# A minibinder against the strand edge of a secondary thiamine-phosphate synthase enzyme

A phenylalanine on a loop, just ahead of an open β-strand edge, is the landmark of this site on a bacterial secondary thiamine-phosphate synthase enzyme. A neighbouring helix, the N-terminal tail and a loop near the C-terminus complete the surface. Every structure here was predicted, and every effect rests on a computed assessment of the interface rather than a measurement.

Target sequence: MEPKLGEHVTDFDFFHINDLTENLFDWIEESGVQEGSITVQSLHTTCVVAVNELDEPCLLGDINKFMRESIPRTKPYLHNSSIRTKNLCESDTKCDRNADSHMKSFLFGNHSQSIIVHEGKPVLGEWQRLCFIDLDGPRTRNIAISVVGV

Starting minibinder, 94 residues: QSVYAIATDKNGNILVFKIDPRGALTPTLISDDNRTVTFTVSLAGIDGHQRYFEITVTYDDDDDDDDDSTTTTFVLVYNTKTGEISLYRRRRRQ

A model of the two together, with the target as the first chain:
């Protein structure tokens, strides 16, 4: 039984973060690499990968506020306008109107992150988490992973 | 894996929703004005991989003639397979 839904929050920043830190441990273990590196790469222009503190809501709030104020979704952008005729999404006009998400990922983010592997584990500081940041969600997203031994 | 969704309300307050690996949802409100905020969270439904959380946020505005708690209800939909989150706001009419 589906519960009642309300109005979709359209002024909601699509700032999702998936904490992939436990996945790093699993991927390295499966690889058998003891010393080397692991690279995690986003396969989407509007999703970025970073290492940061994560489980602290004030920091997340500061980041969200900065992103919203710097590159507001509600501004007119050429990429969102009828002037654009190339690379249009066939099935979802929301996909076509995401200039702010592209700009945020291009200007503020990275699409890959490498982490040192030592003794079969990722080398991370106490507050470091691997963050997969979706700036244009929600959608199913794909990543690529490479573990290289030395 | 924990998932964080960050939203901003119409007054500029920031809502952070954390869902831990066991599926528990923890809401936090961040506001410039130290008002009292109460959250009520319940699991309102399950449909396959989708979990529906009803979240009621009550703001206790300290005003001279106020008993005026304002309440906003959200429904957060979390897909346990993909990690996708959607957020819906219910407007109270009466």
């Amino acid at each position: 039984m589906e519960p009642k839904l309300g109005e979709h929050v359209t002024d909601f920043d699509f700032f999702h973060i998936n904490d992939l830190t436990e996945n790093l441990f699993d991927w390295i273990e499966e690889s058998g690499v003891q010393e080397g590196s692991i690279t995690v790469q986003s396969l989407h222009t509007t999703c970025v990968v970073a290492v940061n503190e994560l489980d602290e809501p004030c920091l997340l709030g500061d980041i969200n506020k900065f992103m919203r104020e710097s590159i507001p979704r509600t501004k007119p952008y050429l990429h969102n306008s009828s002037i654009r005729t190339k690379n249009l999404c066939e099935s979802d006009t929301k996909c076509d109107r995401n200039a702010d998400s592209h700009m945020k990922s291009f200007l503020f983010g990275n699409h890959s992150q490498s982490i040192i592997v030592h003794e079969g584990k990722p080398v991370l500081g106490e507050w470091q988490r691997l963050c997969f940041i979706d700036l244009d969600g929600p959608r199913t997203r794909n990543i690529a992973i490479s573990v290289v031994g030395v | 894996q924990s998932v964080y969704a960050i939203a901003t309300d119409k007054n500029g307050n920031i809502l952070v929703f954390k869902i831990d690996p066991r599926g528990a949802l923890t809401p936090t409100l961040i506001s410039d004005d130290n008002r009292t905020v109460t959250f009520t969270v319940s699991l309102a439904g399950i449909d396959g991989h989708q979990r529906y959380f009803e979240i009621t946020v009550t703001y206790d505005d300290d005003d001279d003639d106020d008993d005026d708690s304002t309440t906003t209800t959200f429904v957060l939909v979390y897909n346990t397979k993909t990690g996708e989150i959607s957020l819906y706001r219910r407007r109270r009419r009466q």

The binder's first strand paired with target Phe15, Ile17 and Asp19, its second strand faced the helix around target Leu60, and its seventh strand reached the target's tail and the loop around Pro138. Each trial made substitutions in the best binder so far, called the reference, and was compared with it.

## The paired strand and the flanking loop

Trial 1 introduced V3T, A5L and S86R, and weaker binding was computed. On the binder's first strand, Val3 and Ala5 had only grazed the target. Thr3 now hydrogen-bonded to target Asn18 and lay against His16, and binder Leu5 met target Phe14. Binder position 86 stayed marginal. Elsewhere, binder Glu84 lost its hold on target Arg139 and the Thr140 backbone, and binder Tyr52 lost a hydrogen bond to target Glu2. These losses may have outweighed the gains.

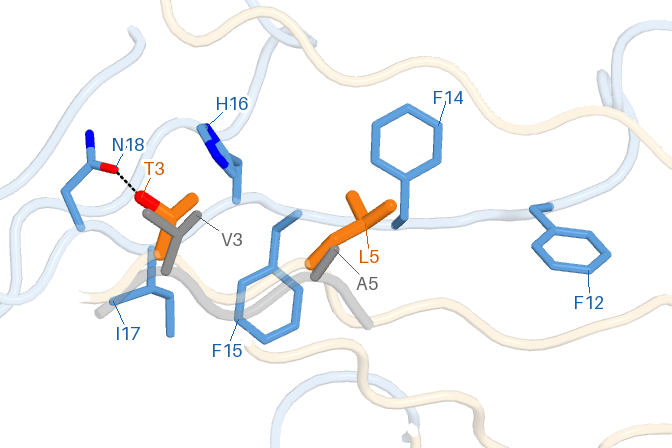
V3T and A5L beside target Phe14, His16 and Asn18, with old side chains in gray, new ones in orange and target residues in blue. Dashes in these pictures mark polar contacts in a single prediction; the text follows the consensus of the predictions, so the two can differ.

Carrying I6W, D47K and E84T in trial 2, the binder was predicted to interact far more weakly than the reference. Binder Ile6 had nestled among target Phe15, Leu60 and Asn64, where tryptophan may be too bulky, and binder Glu84 had hydrogen-bonded to target Thr140. D47K removed a negative charge near target Glu2, but any benefit was hidden. The variant could not be placed reliably, so its contacts were unknown.

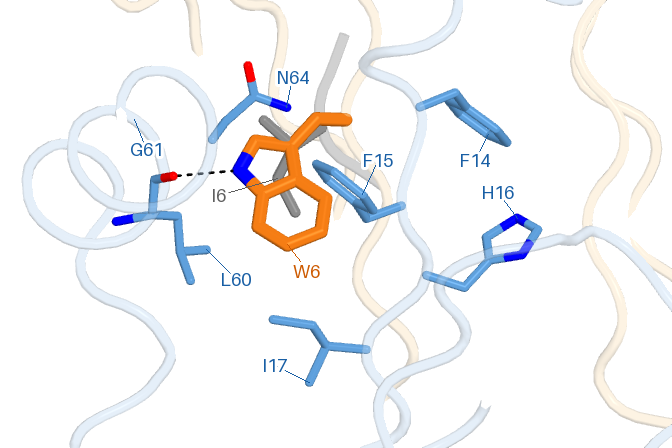
I6W among target Phe15, Ile17, Leu60 and Asn64.

Trial 3, with D9P and E84I, amounted to a predicted setback. Binder Asp9 sat in a loop with no lasting target contact, whereas Glu84 had rested against target Pro138 and Arg139. Isoleucine cannot reproduce glutamate's hydrogen bonds to target Thr140, a plausible cost, although the modelled complex was too uncertain to confirm it.

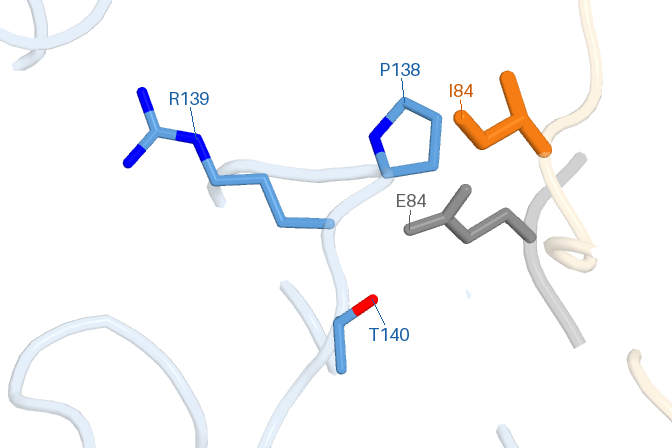
E84I beside target Pro138, Arg139 and Thr140.

For S2M, E84M and L87R in trial 4, computed binding was weaker, and no dependable arrangement emerged. Binder Ser2 had met target Asp19 through its backbone, which methionine could in principle do too. The likelier costs were losing the polar end of binder Glu84 and putting a charge where binder Leu87 had touched target Phe12.

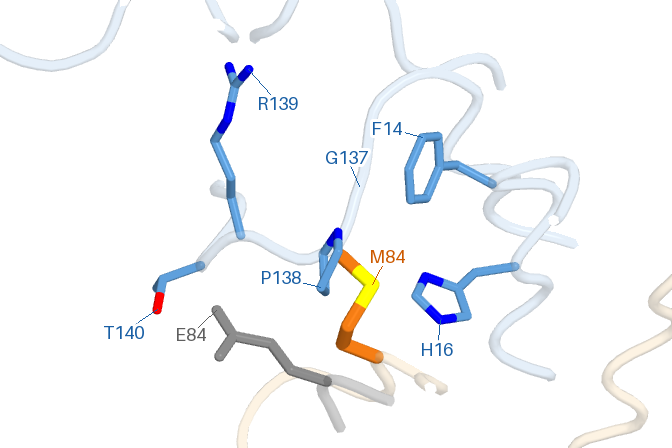
E84M, overlaid on the reference pose, near target Pro138, Arg139 and Thr140.

## The helix face and nearby binder loops

With Y4P and Y88T in trial 5, the modelled interaction was much weaker than the reference's, and the binder's position was unresolved. Binder Tyr4 had paired with the backbone of target Ile17, covered Leu54, Asp55 and Leu60, and hydrogen-bonded to Asp55. Proline lacks both the aromatic ring and the backbone NH, so it probably disrupted this strand. Threonine also offered less surface than binder Tyr88 had laid against target Leu5 and His8.

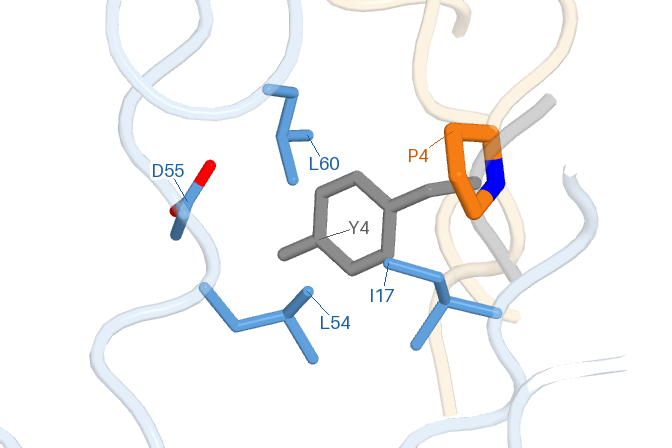
Y4P, overlaid on the reference pose, with target Ile17, Leu54, Asp55 and Leu60.

Trial 6 combined A5V, K18N and T82H, and the prediction was a large setback. Binder Ala5 and Thr82 had hardly reached the target, but Lys18, on the second strand, had formed a salt bridge with target Asp55. Short, neutral asparagine cannot replace that charge pair. This was a plausible cause, though there was no reliable complex to check it against.

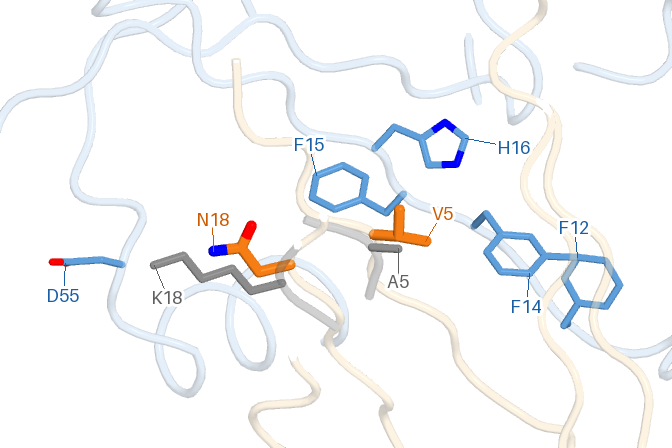
A5V and K18N with target Phe14, Phe15, His16 and Asp55.

For K10P, I14V and Y88K in trial 7, tighter binding was computed. Binder Ile14, in a loop, had touched target Gly61; the smaller valine also met Asn64 and Lys65, perhaps by settling closer to the helix. Binder Lys88 kept tyrosine's contacts with target Leu5 and His8. Binder Pro10 made no consistent contact but may have stiffened its loop, and nearby Thr8 gained a backbone hydrogen bond to target Asp13, extending the strand pairing. The substitutions could not be credited separately, and all three entered the new reference.

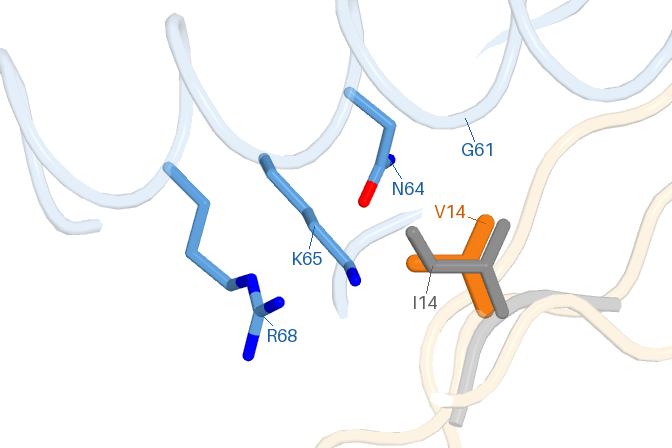
I14V facing target Gly61, Asn64, Lys65 and Arg68.

Carrying Y4R, V14H and V16Y in trial 8, the binder was expected to hold the target far more weakly than the reference did. It found no trustworthy placement. Binder Val14 and Val16 had fitted against the helix, the latter at target Pro57 and Leu60, and rings may have crowded that fit. Arginine also put a charge where binder Tyr4 had covered target leucines.

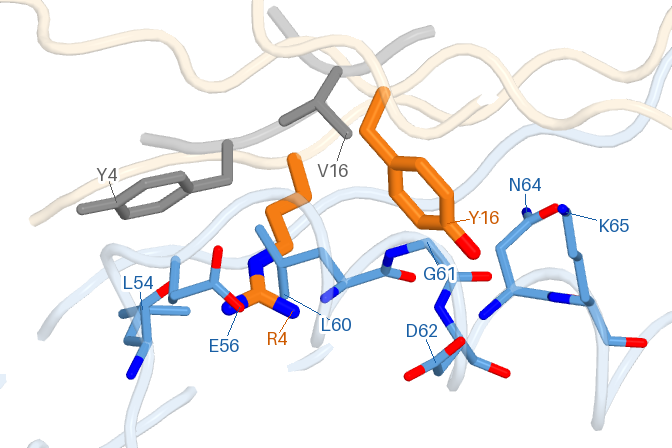
Y4R and V16Y, overlaid on the reference pose, near target Leu54, Leu60, Gly61 and Asn64.

Trial 9 brought I6F, G12H and K18Y, a large setback in the prediction, with new contacts too uncertain to read. Phenylalanine may have overfilled the space of binder Ile6, and tyrosine could not keep the salt bridge to target Asp55. Histidine might also have reshaped the loop where the backbone of binder Gly12 had hydrogen-bonded to target Arg68.

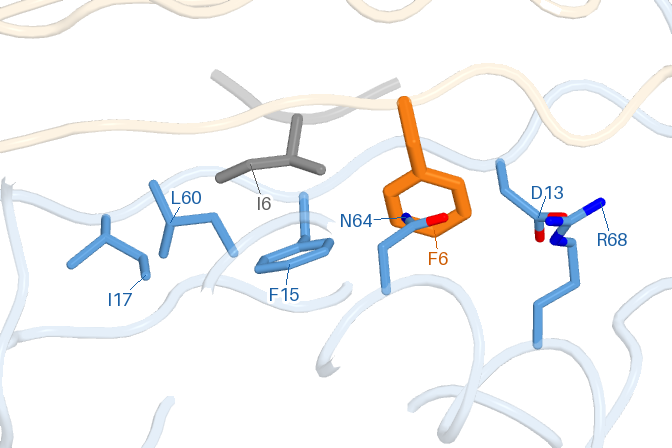
I6F, overlaid on the reference pose, among target Phe15, Ile17, Leu60 and Asn64.

For V16Q and K88M in trial 10, the computation gave weaker binding. Binder Gln16 still touched target Leu60 but exchanged valine's nonpolar contact with target Pro57 for hydrogen bonds to the backbones of Pro57 and Gly61. Binder Met88 kept lysine's partners. Meanwhile, binder Tyr4 lost its hydrogen bond to target Asp55, and binder Ile6 parted from target Ile17, suggesting that the new bonds came at the expense of the surrounding fit.

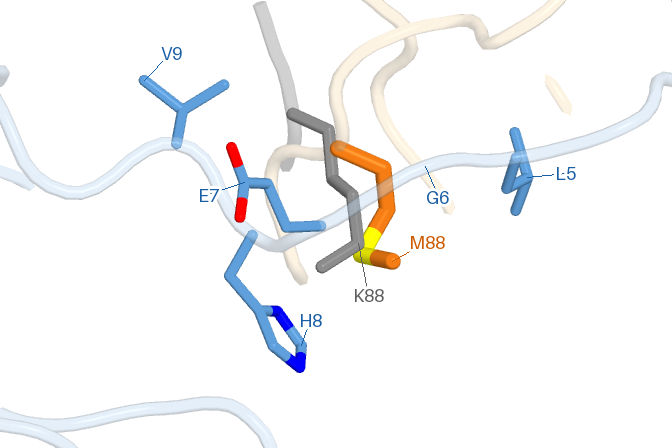
K88M alongside the target's tail from Leu5 to Val9.

With V16A, D32T and Y52R in trial 11, the predicted interaction fell far below the reference's, and no convincing complex formed. Each substitution altered an existing contact: binder Val16 with target Pro57 and Leu60, binder Asp32 in a salt bridge with target Lys65, and binder Tyr52 with target Pro3. Lost nonpolar surface and lost charge pairing could both have contributed.

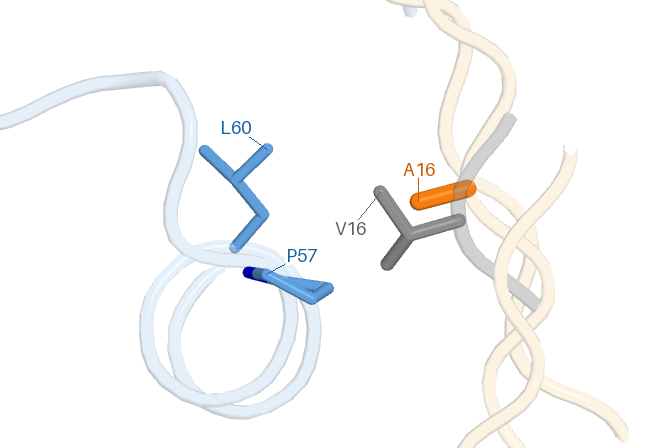
V16A opposite target Pro57 and Leu60.

## The two ends of the paired strand

Trial 12 paired V3T with G83R and produced a predicted improvement. Binder Val3 had simply rested against target Asn18, whereas the similarly shaped threonine could hydrogen-bond to it. On the seventh strand, Gly83 had scarcely reached the target; arginine stretched along target Asn18 and bonded to the Asp19 backbone. Both were kept, despite the loss of a hydrogen bond to target Arg68 and the salt bridge to target Lys65. V3T had also appeared in the unsuccessful first trial, so its own contribution remained uncertain.

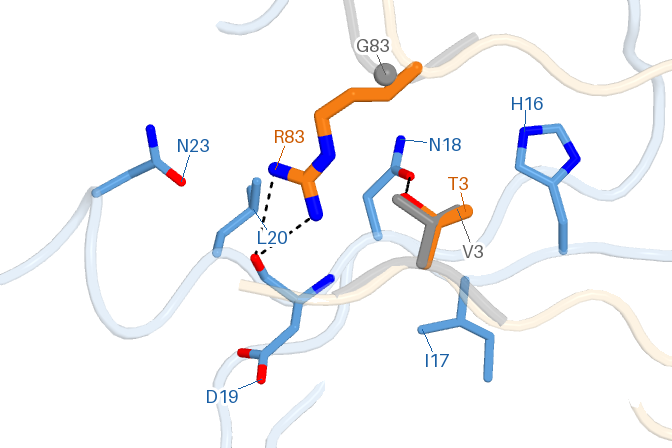
G83R and V3T around target His16, Asn18 and Asp19.

For S2N, D9P and I30L in trial 13, computed binding was tighter, and all three were carried forward. Binder Asn2 kept the backbone bond to target Asp19, and binder Leu30 touched target Cys58 where isoleucine had touched Pro57. Binder Pro9 lay against target Phe12, as aspartate had, and may have been a better nonpolar partner for the ring. These modest changes did not clearly explain the gain. D9P had earlier been part of a setback, with E84I and on a different reference.

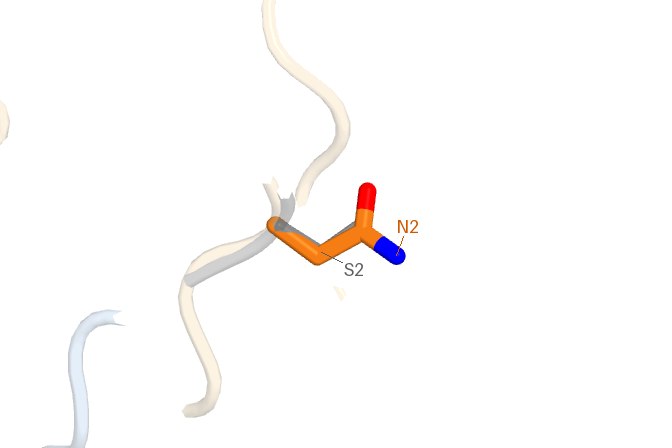
S2N, with no target residue near enough to be drawn.

## The central contacts and the seventh strand

Carrying I6V, N11D and R89L in trial 14, the binder formed a far weaker modelled interaction than the reference. Binder Val6 kept all of isoleucine's partners, though with one carbon fewer it may have filled the space less well. Binder position 11 made no stable contact either way. Binder Arg89 had made backbone hydrogen bonds to target Gly6 and Glu7; leucine instead lay against target Phe12, possibly loosening the hold on the tail.

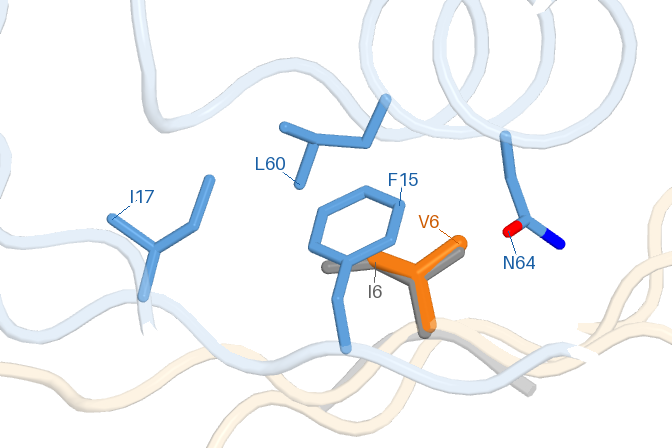
I6V among target Phe15, Ile17, Leu60 and Asn64.

Trial 15, with V16W and E84H, was a large predicted setback. Binder Trp16 still met target Pro57 and Leu60, but binder Leu30 lost target Cys58, perhaps because the large ring displaced the helix contact. Binder His84 touched target Pro138 and bonded to the Arg139 backbone, giving up glutamate's hydrogen bond to target Thr140.

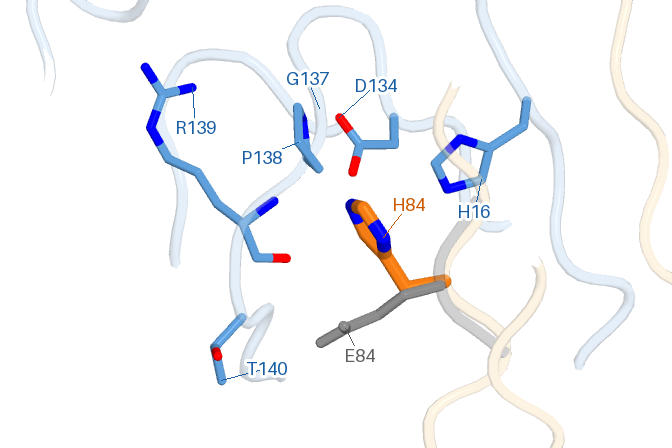
E84H beside target Pro138, Arg139 and Thr140.

For Y4F, F74L and K88R in trial 16, much weaker binding was computed, and the binder could not be positioned with confidence. Y4F removed the hydroxyl suited to bonding with target Asp55, F74L removed a ring that had met target Phe12, and K88R put a broader charged group beside target Leu5 and His8. Although all three looked conservative, they were not tolerated together, and the main cause was unclear.

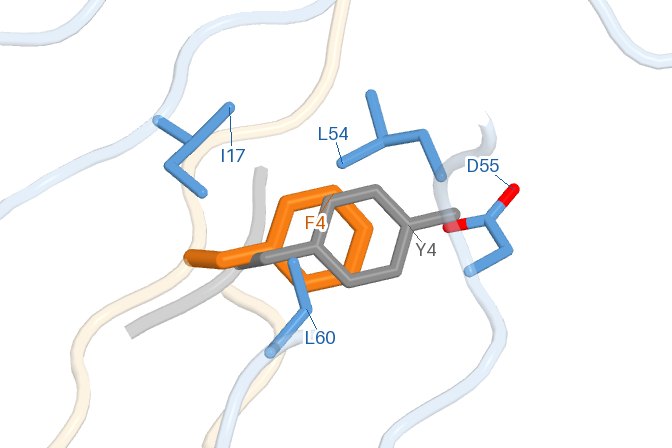
Y4F with target Ile17, Leu54, Asp55 and Leu60.

With P10K, R83I and L87V in trial 17, the interaction was predicted to be far weaker than the reference's. Binder Pro10 had by then settled against target Asp11 and Phe12, and lysine lost those contacts. Binder Ile83 only brushed target His16 and Asn18, without arginine's bond to target Asp19. Binder Val87 retained leucine's contacts with target Val9, Phe12 and Phe14, so the visible losses lay elsewhere, including the bond from binder Tyr4 to target Asp55.

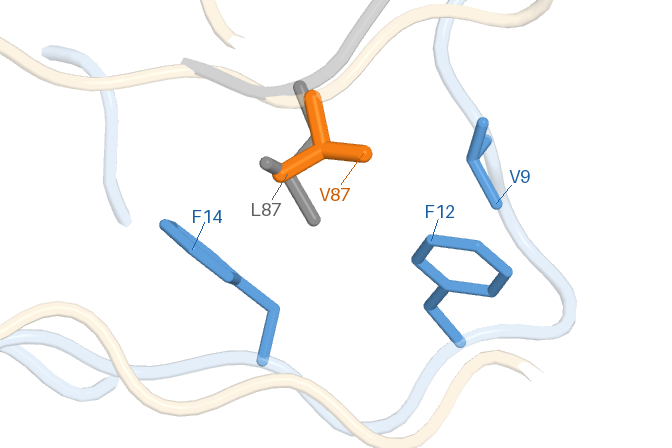
L87V against target Val9, Phe12 and Phe14.

## The whole interface

The best design was the one from trial 13, carrying S2N, V3T, D9P, K10P, I14V, I30L, G83R and Y88K. It was predicted to bind far better than the starting design, with a confidently modelled interface.

Final sequence: QNTYAIATPPNGNVLVFKIDPRGALTPTLLSDDNRTVTFTVSLAGIDGHQRYFEITVTYDDDDDDDDDSTTTTFVLVYNTKTREISLKRRRRRQ

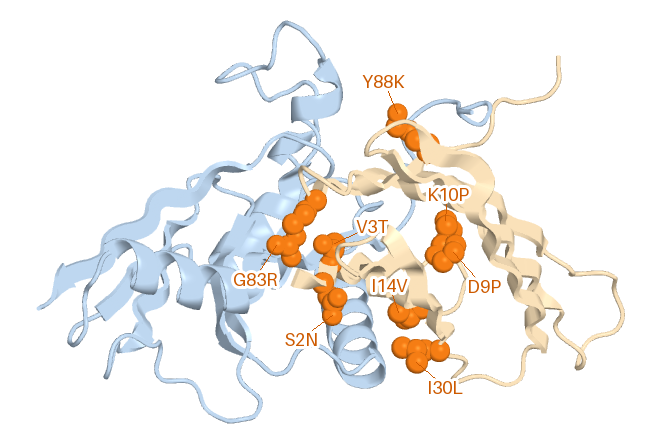
The final complex, with the target in pale blue, the binder in pale orange and side chains that differ from the start as orange spheres.

The predictions favored a binder whose first strand paired along the target edge from Asp13 to Asp19, with closely fitted side chains facing the helix. On the binder, that meant tyrosine at 4 and lysine at 18 to engage target Asp55, isoleucine at 6 beside target Phe15 and Leu60, and compact valines at 14 and 16. Around target Phe12, they favored a nonpolar rim of binder Pro9, Pro10, Phe74 and Leu87. Polar residues suited the margins: binder Thr3 and Arg83 at target Asn18 and Asp19, binder Glu84 at target Thr140, and binder Lys88 and Arg89 along the target's tail.

Because substitutions always came in groups, these preferences were inferences. The predictions argued most consistently against replacing binder Tyr4, Lys18 or Glu84, and against enlarging or trimming binder Ile6 or Val16. They also discouraged adding a hydrogen bond at the cost of established contacts.